A nanobody against the ferredoxin subunit of a non-heme iron oxygenase

The target is the ferredoxin subunit of a non-heme iron oxygenase from a Chloroflexaceae bacterium.

Target sequence: MSPVRVASVADVPEGSAHTVEVNGHTIVIVHAGGAFYALDNTCSHADASLGEGEVDSDEMTIECPLHGSLFSLETGKPRTLPAYEPVATYPVTIENGELFVEYSD

Starting nanobody: QVQLVESGGALVQPGGSLRLSCAASGFTVRNYPMRWYRQAPGKEREWVAGMQNPTDYPSYEDSVKGRFTISRDDARNTVYLQMNSLKPEDTAVYYCNVRLGESYWGQGTQVTVSS

Backbone model:
């Protein structure tokens, strides 16, 4: 598995989320509390884009915009209903101001 | 047991410098994002600086950018916050933070910037 370049650091300011496609799969990159996270973009409860949700840099969550479930940026686990299944997370690394995700099928 | 112990807070004059330390035990700081927050009297706690690990990429809240530097010493399992050009607005209790499923906080260290 090789890291895939997904964005520049400048594309994802603190407190924001940025969606990218990796091999036909949509991932959201989130910059929160000085760290970058990568998650599957589709909410596990509903067909909604987490990349359109609100980032909470204090609690390290992203909110599904359709039903309000809060997902942990670190683990992908929902902290609130109605979602009860996690979304996948992926390691993020930084090289020369560029973001890389360790994605595997 | 996860433990964070902040130190280095002091009373300093405007324009002065301080280095805060956050000694960690129960986990390896290199393996987790590490963060500094601060809380001024009567205000909500706010994020100040963070370090993406293990790549050690730093990020800063706009009001401290260029003045504060976060760093890491893996041999001592310690994170630092170097604070230069201190202003009265920087007066706060400073907290170190890590998330390991849940947030863990130290007890904080007081920084007071006053004439």
């Amino acid at each position: 598995m090789s890291p895939v370049r997904v964005a520049s650091v400048a594309d994802v300011p603190e407190g924001s989320a940025h969606t990218v496609e990796v091999n036909g799969h949509t991932i959201v990159i989130v910059h929160a509390g000085g760290a970058f996270y990568a998650l599957d973009n589709t909410c596990s409860h509903a067909d909604a884009s987490l990349g359109e949700g609100e980032v909470d840099s204090d609690e390290m969550t992203i909110e599904c915009p359709l039903h309000g479930s809060l997902f942990s940026l670190e683990t992908g686990k929902p902290r609130t209903l109605p979602a009860y299944e996690p979304v996948a997370t992926y390691p993020v690394t930084i090289e020369n101001g560029e973001l890389f995700v360790e994605y595997s099928d | 047991q996860v433990q964070l112990v902040e130190s280095g807070g002091a009373l300093v004059q405007p324009g002065g410098s301080l280095r805060l330390s956050c000694a960690a035990s129960g986990f390896t700081v290199r393996n987790y994002p590490m963060r500094w927050y601060r809380q001024a009297p009567g205000k909500e706690r706010e994020w100040v600086a963070g370090m993406q690990n293990p790549t050690d990429y730093p990020s800063y809240e706009d009001s401290v950018k260029g003045r504060f530097t976060i760093s890491r010493d893996d041999a001592r399992n310690t994170v630092y916050l170097q604070m230069n050009s201190l202003k009265p607005e920087d007066t706060a209790v400073y907290y170190c933070n890590v998330r390991l499923g849940e947030s863990y906080w130290g007890q904080g260290t007081q920084v007071t910037v006053s004439s």

The site on the target spans helical Val9, the strand residues His31, Ala35, Phe36, Tyr37, Val92 and Ile94, and loops bearing Glu14, Gly33, Gly34, Ser57 to Met60, Glu74 and Thr75. All structures and binding effects here are computed, and only experiments could confirm them. Residues are numbered sequentially along each chain, without an antibody scheme. Every substitution is in the binder, whose starting version has no reliably modelled placement on the target.

Round 1. Changing arginine 99 to leucine, in CDR3, puts the design far ahead of the start in the prediction. The binder now takes a defined position, with Leu99 against the target's Met60 and Glu74. A compact hydrophobic side chain probably suits the methionine and the glutamate's carbon stem better than a long, charged one. This becomes the running best.

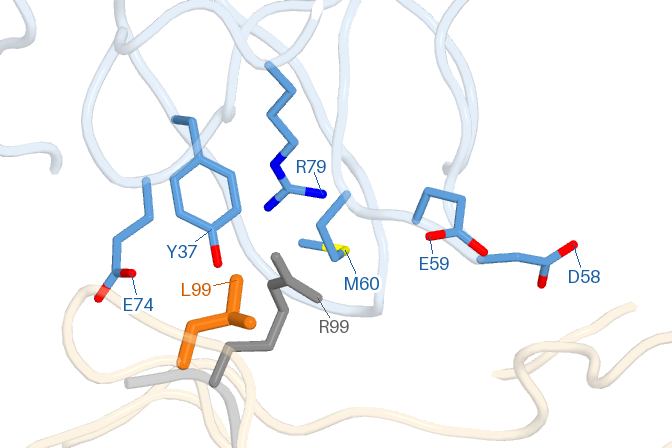
Arginine 99 to leucine near the target's Met60 and Glu74, with the old side chain gray, the new one orange and target residues blue. These views use one predicted model apiece and draw its polar contacts as dashes; the discussion ignores those that don't recur across predictions.

Round 2. Glycine 50 to alanine, methionine 51 to alanine, serine 59 to aspartate and glycine 101 to tyrosine together come out far behind in the prediction. No dependable binding mode remains. In the running best, the binder's Gly50 grazes the target's Gly33 and Gly34, and its Ser59 hydrogen-bonds to the target's His31. Crowding at 50 or a new charge at 59 could be responsible.

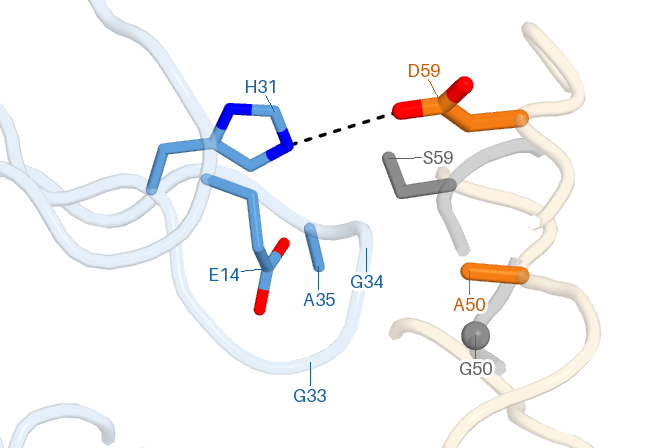
Serine 59 to aspartate and glycine 50 to alanine, with the target's Glu14, His31, Gly33 and Gly34.

Round 3. With glycine 50 to alanine, threonine 55 to phenylalanine and tyrosine 57 to threonine, all in CDR2, the prediction falls far behind. The binder's Tyr57 ordinarily rests on the target's Val9 and Ile94, and this variant finds no settled position. Threonine may be too short to cover that hydrophobic patch, though the other substitutions add bulk and could contribute.

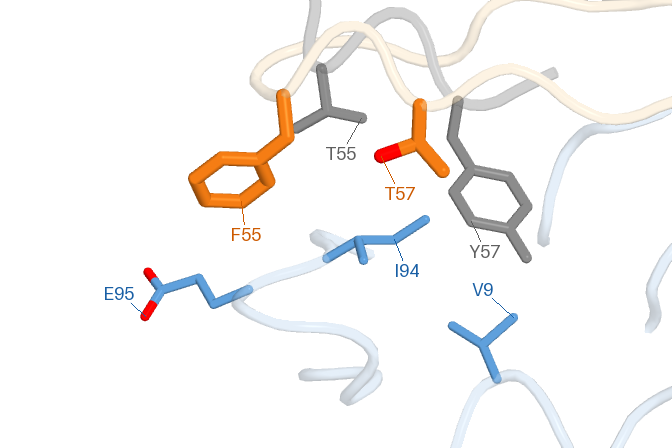
Tyrosine 57 to threonine and threonine 55 to phenylalanine, by the target's Val9 and Ile94.

Round 4. Arginine 35 to glutamate, glycine 50 to tyrosine, glutamine 52 to leucine and leucine 100 to valine leave the design far behind in the prediction. Its placement becomes uncertain. The binder's Arg35, in CDR1, had hydrogen-bonded to the target's Tyr37 and Gly33 backbone, and its Gln52 to the target's Phe36 backbone. Neither replacement side chain can donate such bonds, and glutamate brings negative charge to an acidic surface.

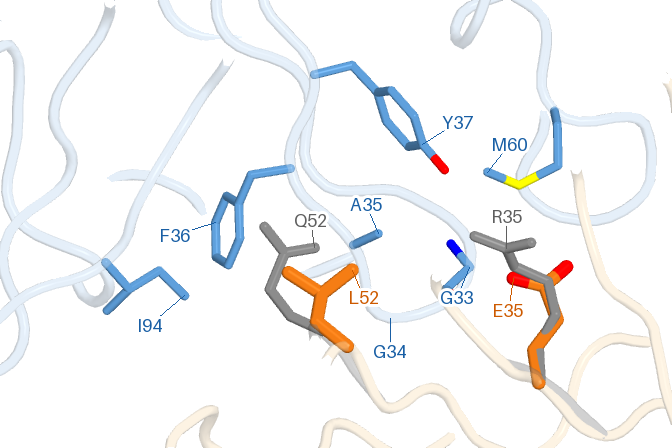
Glutamine 52 to leucine and arginine 35 to glutamate, overlaid on the earlier pose beside the target's Gly33, Phe36 and Tyr37.

Round 5. This round combines asparagine 53 to proline, leucine 99 to phenylalanine and serine 103 to proline, and it comes out far behind in the prediction. The binder's Phe99 keeps contact with the target's Met60 but trades Glu74 for Glu59. Its Trp47 and Gln52 lose backbone hydrogen bonds to the target's Asp58 and Gly34, respectively. Neither proline touches the target steadily, so any effect of theirs probably comes through backbone shape.

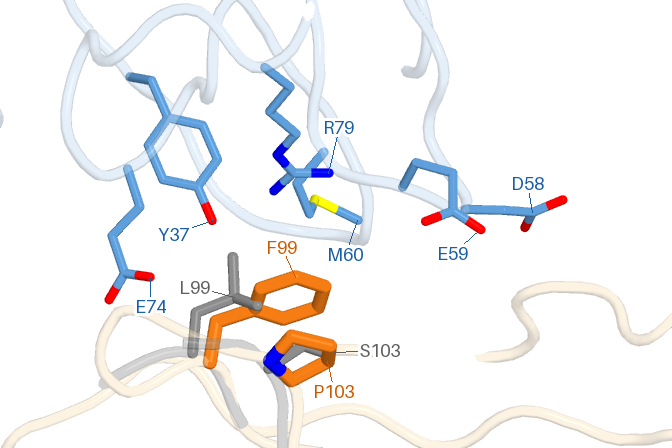
Leucine 99 to phenylalanine and serine 103 to proline, with the target's Glu59, Met60 and Glu74.

Round 6. Glycine 50 to asparagine, methionine 51 to phenylalanine and tyrosine 57 to tryptophan also land far behind in the prediction. The model cannot place this binder with confidence. All of these side chains grow, and the binder's positions 50 and 51 already brush the target's Gly34, so lack of room is a plausible cause.

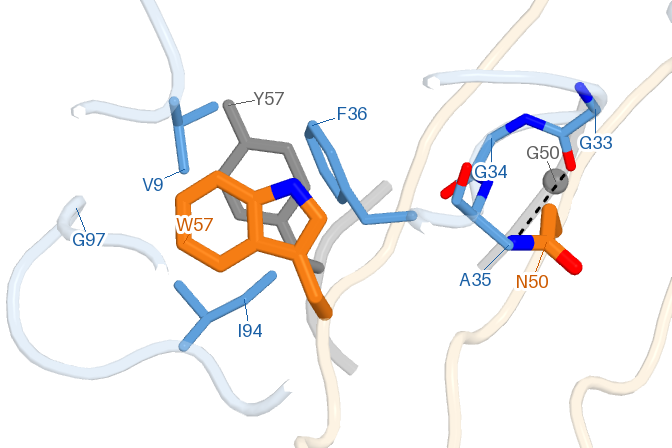
Tyrosine 57 to tryptophan and glycine 50 to asparagine, near the target's Val9, Gly33, Gly34 and Ile94.

Round 7. After asparagine 53 to aspartate, proline 58 to alanine and leucine 99 to tyrosine, the design comes out behind in the prediction. The binder's Tyr99 lies on the target's Glu74 and Thr75, away from Met60. Its Arg35 gains a salt bridge to the target's Glu74, but its Glu44 approaches the like-charged target Glu59, and its Ser59 swaps the target's His31 for Glu14. These mixed changes point to no single cause.

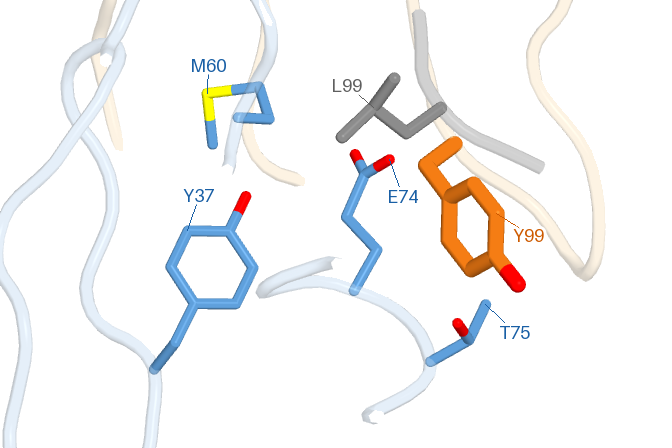
Leucine 99 to tyrosine, with the target's Met60, Glu74 and Thr75.

Round 8. On its own, tyrosine 57 to phenylalanine comes out about level in the prediction. The ring still covers the target's Val9 and Ile94 and now meets Phe36, which suggests that the hydroxyl is dispensable. The round 1 design remains the running best.

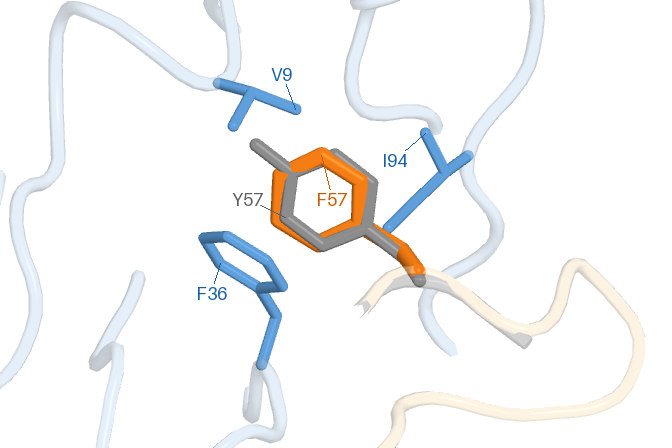
Tyrosine 57 to phenylalanine, beside the target's Val9, Phe36 and Ile94.

Round 9. Asparagine 53 to proline, leucine 99 to phenylalanine and serine 103 to aspartate come out ahead in the prediction. The binder's Phe99 settles on the target's Glu74 and Thr75, its Arg35 forms a salt bridge with that glutamate, and its Tyr57 bonds to the target's Gly97 backbone. Round 7 also had the salt bridge, so that alone is not enough.

This variant differs from round 5 only at position 103, where aspartate therefore fares much better than proline. Contacts do not explain why, since the binder's Asp103 sits near the like charge of the target's Glu74; proline may distort the end of CDR3. All three substitutions enter the running best.

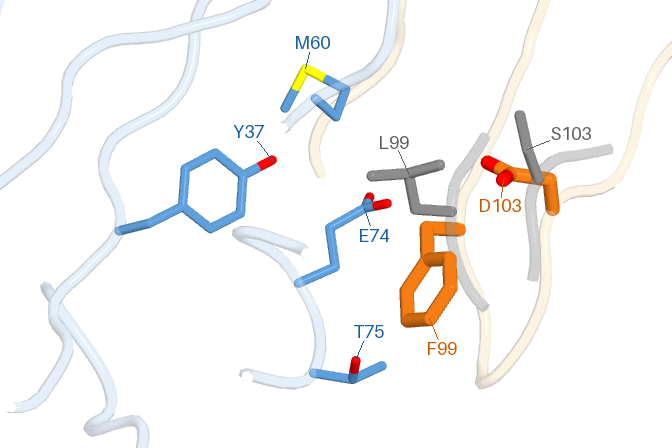
Leucine 99 to phenylalanine and serine 103 to aspartate, with the target's Met60, Glu74 and Thr75.

Round 10. Proline 54 to aspartate, serine 59 to arginine and phenylalanine 99 to leucine send the prediction far behind. No clear docking position survives. The binder's Pro54 had leaned on the target's Ile94, a poor partner for aspartate, and its Ser59 had hydrogen-bonded to the target's Glu14. Arginine complements that charge but may be too large for the space.

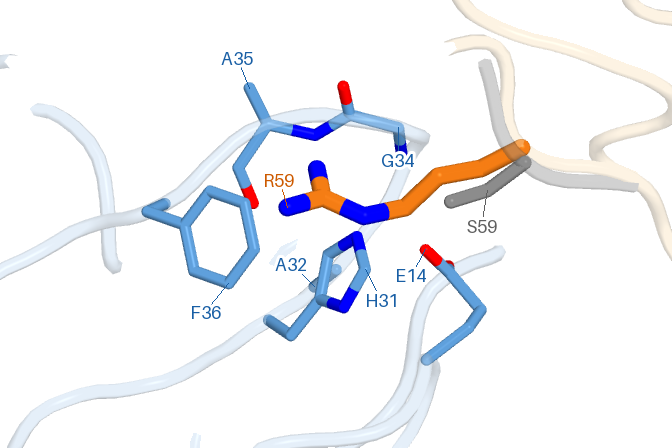
Serine 59 to arginine, overlaid on the earlier pose near the target's Glu14, His31 and Gly34.

Round 11. With threonine 55 to serine, tyrosine 57 to phenylalanine, proline 58 to alanine and leucine 100 to valine, the design comes out ahead in the prediction. The binder's Ser55 now touches the target's Ile94. Its Phe57 leaves the target's Gly97 and nestles among Val9, His31, Phe36 and Ile94, while its Gln52 gains a hydrogen bond to the target's Val92 backbone. The binder's Ala58 and Val100 make no lasting contact. CDR2 seems to fit more closely, although no substitution can take sole credit, and the whole set joins the running best.

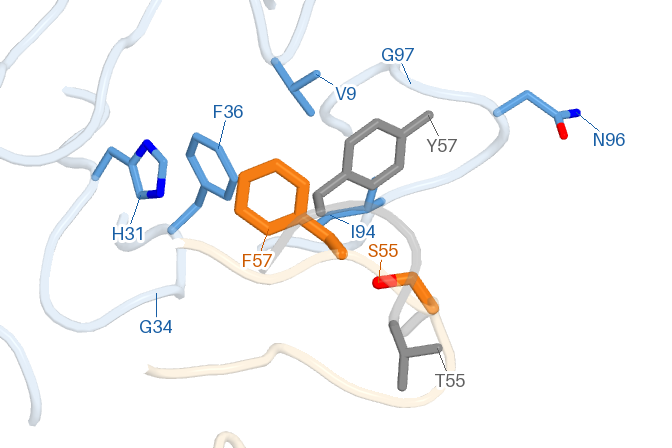
Tyrosine 57 to phenylalanine and threonine 55 to serine, with the target's Val9, His31, Phe36 and Ile94.

Round 12. Arginine 35 to asparagine, methionine 51 to serine, glutamine 52 to tyrosine and phenylalanine 99 to tyrosine finish far behind in the prediction. The complex is no longer well defined. Asparagine cannot reproduce the salt bridge from the binder's Arg35 to the target's Glu74, and tyrosine is unlikely to match the bonds from its Gln52 to the target's Phe36 and Val92 backbone.

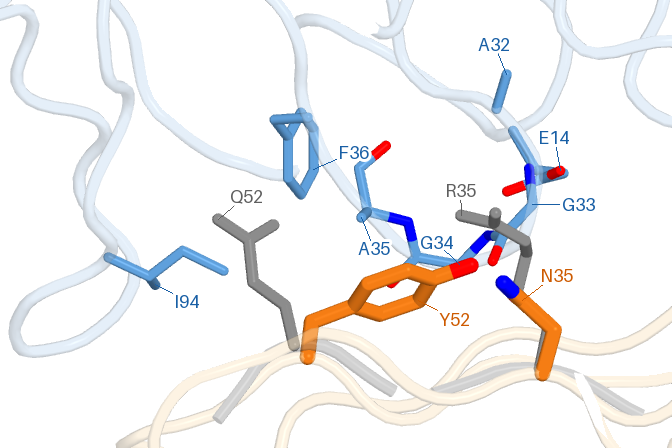
Glutamine 52 to tyrosine and arginine 35 to asparagine, overlaid on the earlier pose by the target's Gly33, Phe36 and Ile94.

Round 13. When glycine 50 to isoleucine, glutamine 52 to methionine, phenylalanine 57 to glycine and phenylalanine 99 to leucine are combined, the result is far behind in the prediction. The binder lacks a convincing placement. Methionine has roughly glutamine's length without its amide, and glycine leaves nothing to cover the target's Val9 and Ile94, so both polar and hydrophobic contacts probably suffer.

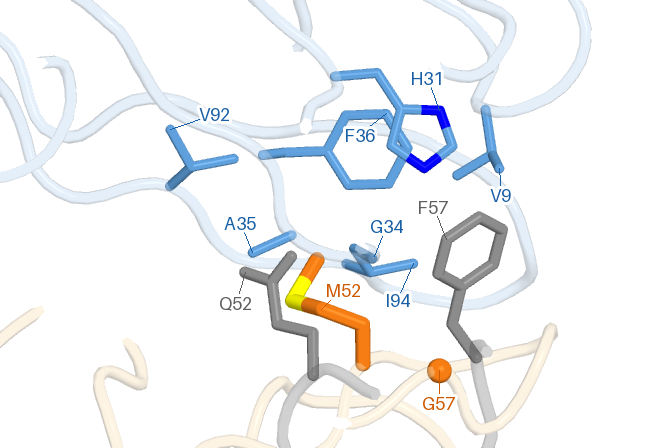
Glutamine 52 to methionine and phenylalanine 57 to glycine, near the target's Val9, Phe36, Val92 and Ile94.

Round 14. Proline 33 to alanine, arginine 35 to serine, phenylalanine 57 to methionine and phenylalanine 99 to leucine come out far behind in the prediction. Again the docking is unresolved. The binder's Pro33 had rested on the target's Ala35, and its Arg35 had reached the target's Tyr37 and Glu74. Serine is probably too short for that role, and flexible methionine at 57 may replace a flat ring poorly.

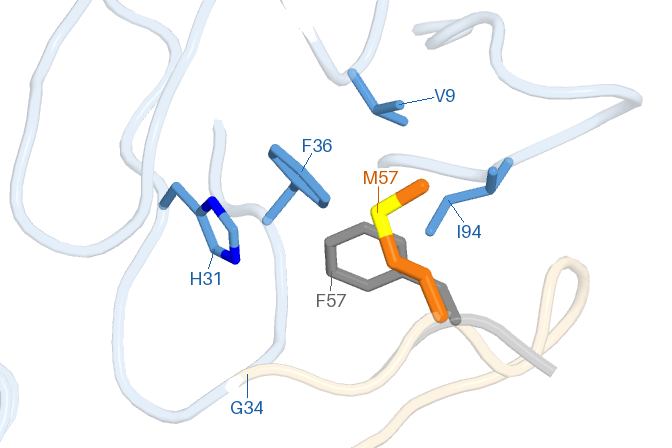
Phenylalanine 57 to methionine, overlaid on the earlier pose with the target's Val9, His31, Phe36 and Ile94.

Round 15. Arginine 30 to tyrosine, proline 54 to glycine, phenylalanine 57 to tyrosine and glycine 101 to aspartate leave the prediction essentially even. The binder's Tyr57 meets the same target residues as phenylalanine, and the other substituted positions stay clear of the target. Contacts gained at the target's Gly34 may offset those lost at Ala35. The running best is unchanged.

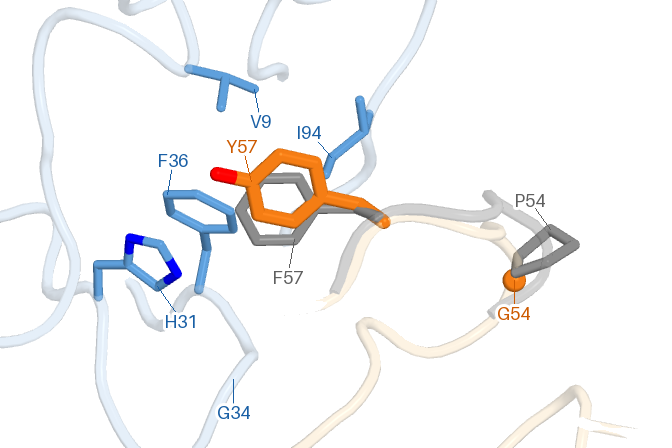
Phenylalanine 57 to tyrosine and proline 54 to glycine, by the target's Val9, His31, Phe36 and Ile94.

Round 16. Arginine 35 to leucine, glycine 50 to tyrosine and phenylalanine 57 to asparagine drop the design far behind in the prediction. No trustworthy pose emerges. Leucine cannot make polar bonds to the target's Tyr37 and Glu74, tyrosine probably crowds its Gly33 and Gly34, and asparagine is a polar substitute on a largely hydrophobic patch.

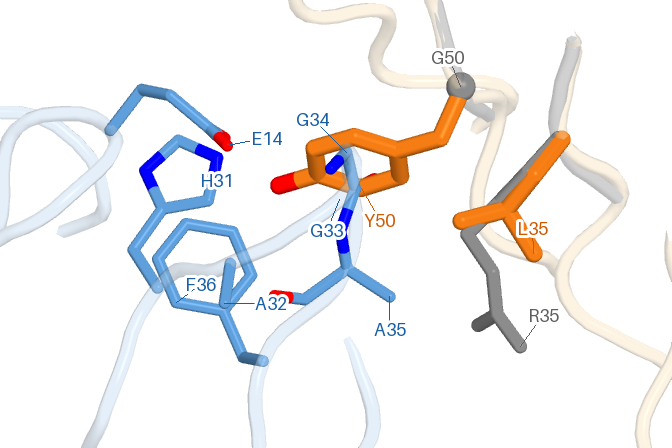
Arginine 35 to leucine and glycine 50 to tyrosine, overlaid on the earlier pose near the target's Gly33, Gly34 and Ala35.

Round 17. For arginine 35 to lysine, glutamine 52 to glutamate and phenylalanine 57 to leucine, the prediction is far behind. The placement is lost despite the similar side chains. Lysine keeps the charge but lacks arginine's broad hydrogen-bonding head, glutamate cannot donate to the target's backbone carbonyls, and leucine offers the target's Val9 and Ile94 less surface. Any of these could matter.

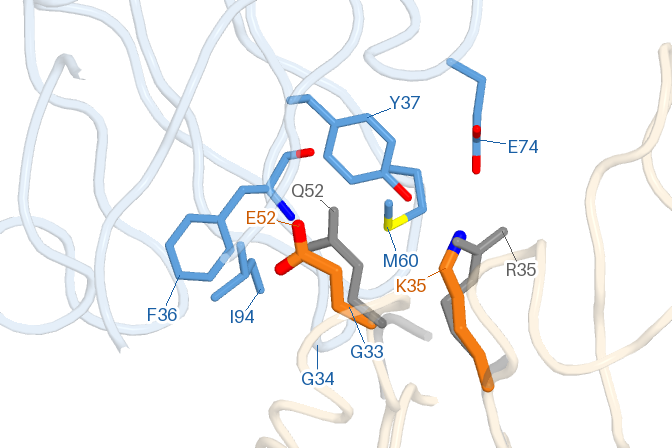
Glutamine 52 to glutamate and arginine 35 to lysine, overlaid on the earlier pose with the target's Phe36, Tyr37 and Glu74.

Round 18. Glycine 50 to lysine, methionine 51 to leucine, serine 55 to arginine and phenylalanine 99 to aspartate come out far behind in the prediction. The binder has no settled orientation. Long, charged side chains replace small ones beside the target's Gly33, Gly34 and Ile94, and aspartate at 99 would be expected to repel the target's Glu74.

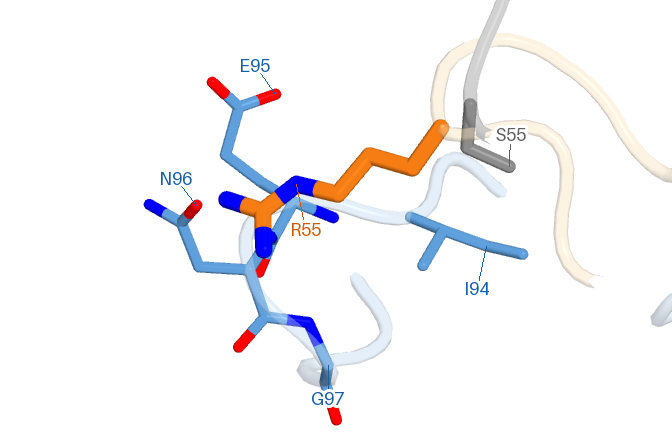
Serine 55 to arginine, overlaid on the earlier pose beside the target's Ile94 and Glu95.

The best design overall is that of round 11, far ahead of the start in the prediction and with a confidently modelled interface. It carries Pro53, Ser55, Phe57, Ala58, Phe99, Val100 and Asp103.

Final nanobody: QVQLVESGGALVQPGGSLRLSCAASGFTVRNYPMRWYRQAPGKEREWVAGMQPPSDFASYEDSVKGRFTISRDDARNTVYLQMNSLKPEDTAVYYCNVFVGEDYWGQGTQVTVSS

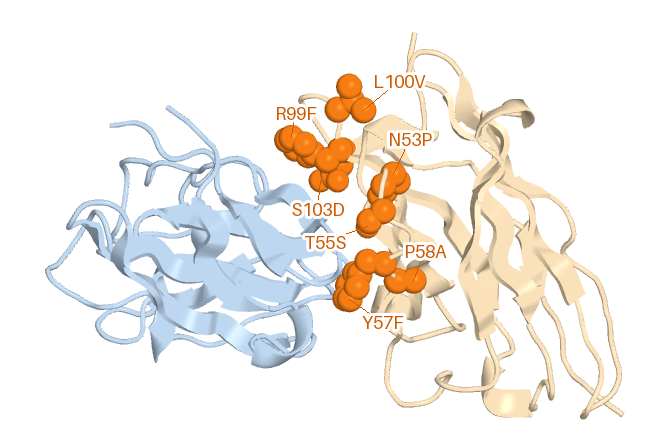
The whole final complex, with the target pale blue, the binder pale orange and side chains that differ from the start as orange spheres.

Against this target, the predictions favor phenylalanine or tyrosine at binder position 57, over the target's Val9, His31, Phe36 and Ile94. At 99 they favor a hydrophobic side chain near the target's Glu74, either leucine or, depending on the accompanying substitutions, phenylalanine. They also favor keeping the binder's Arg35 for the target's Tyr37 and Glu74, its Gln52 for the target's Phe36 and Val92 backbone, and small residues at 50, 55 and 59: glycine, serine or threonine, and serine, respectively. The binder's framework Tyr37 and Trp47, never varied, support the interface at the target's Ser57 and Asp58.

The predictions disfavor arginine at 99, proline at 103, any side chain at 50, charge at 59, replacing Arg35 or Gln52, and anything tried at 57 beyond phenylalanine and tyrosine. Only the first two warnings rest on variants that differ at a single position; the rest are inferred from combined substitutions.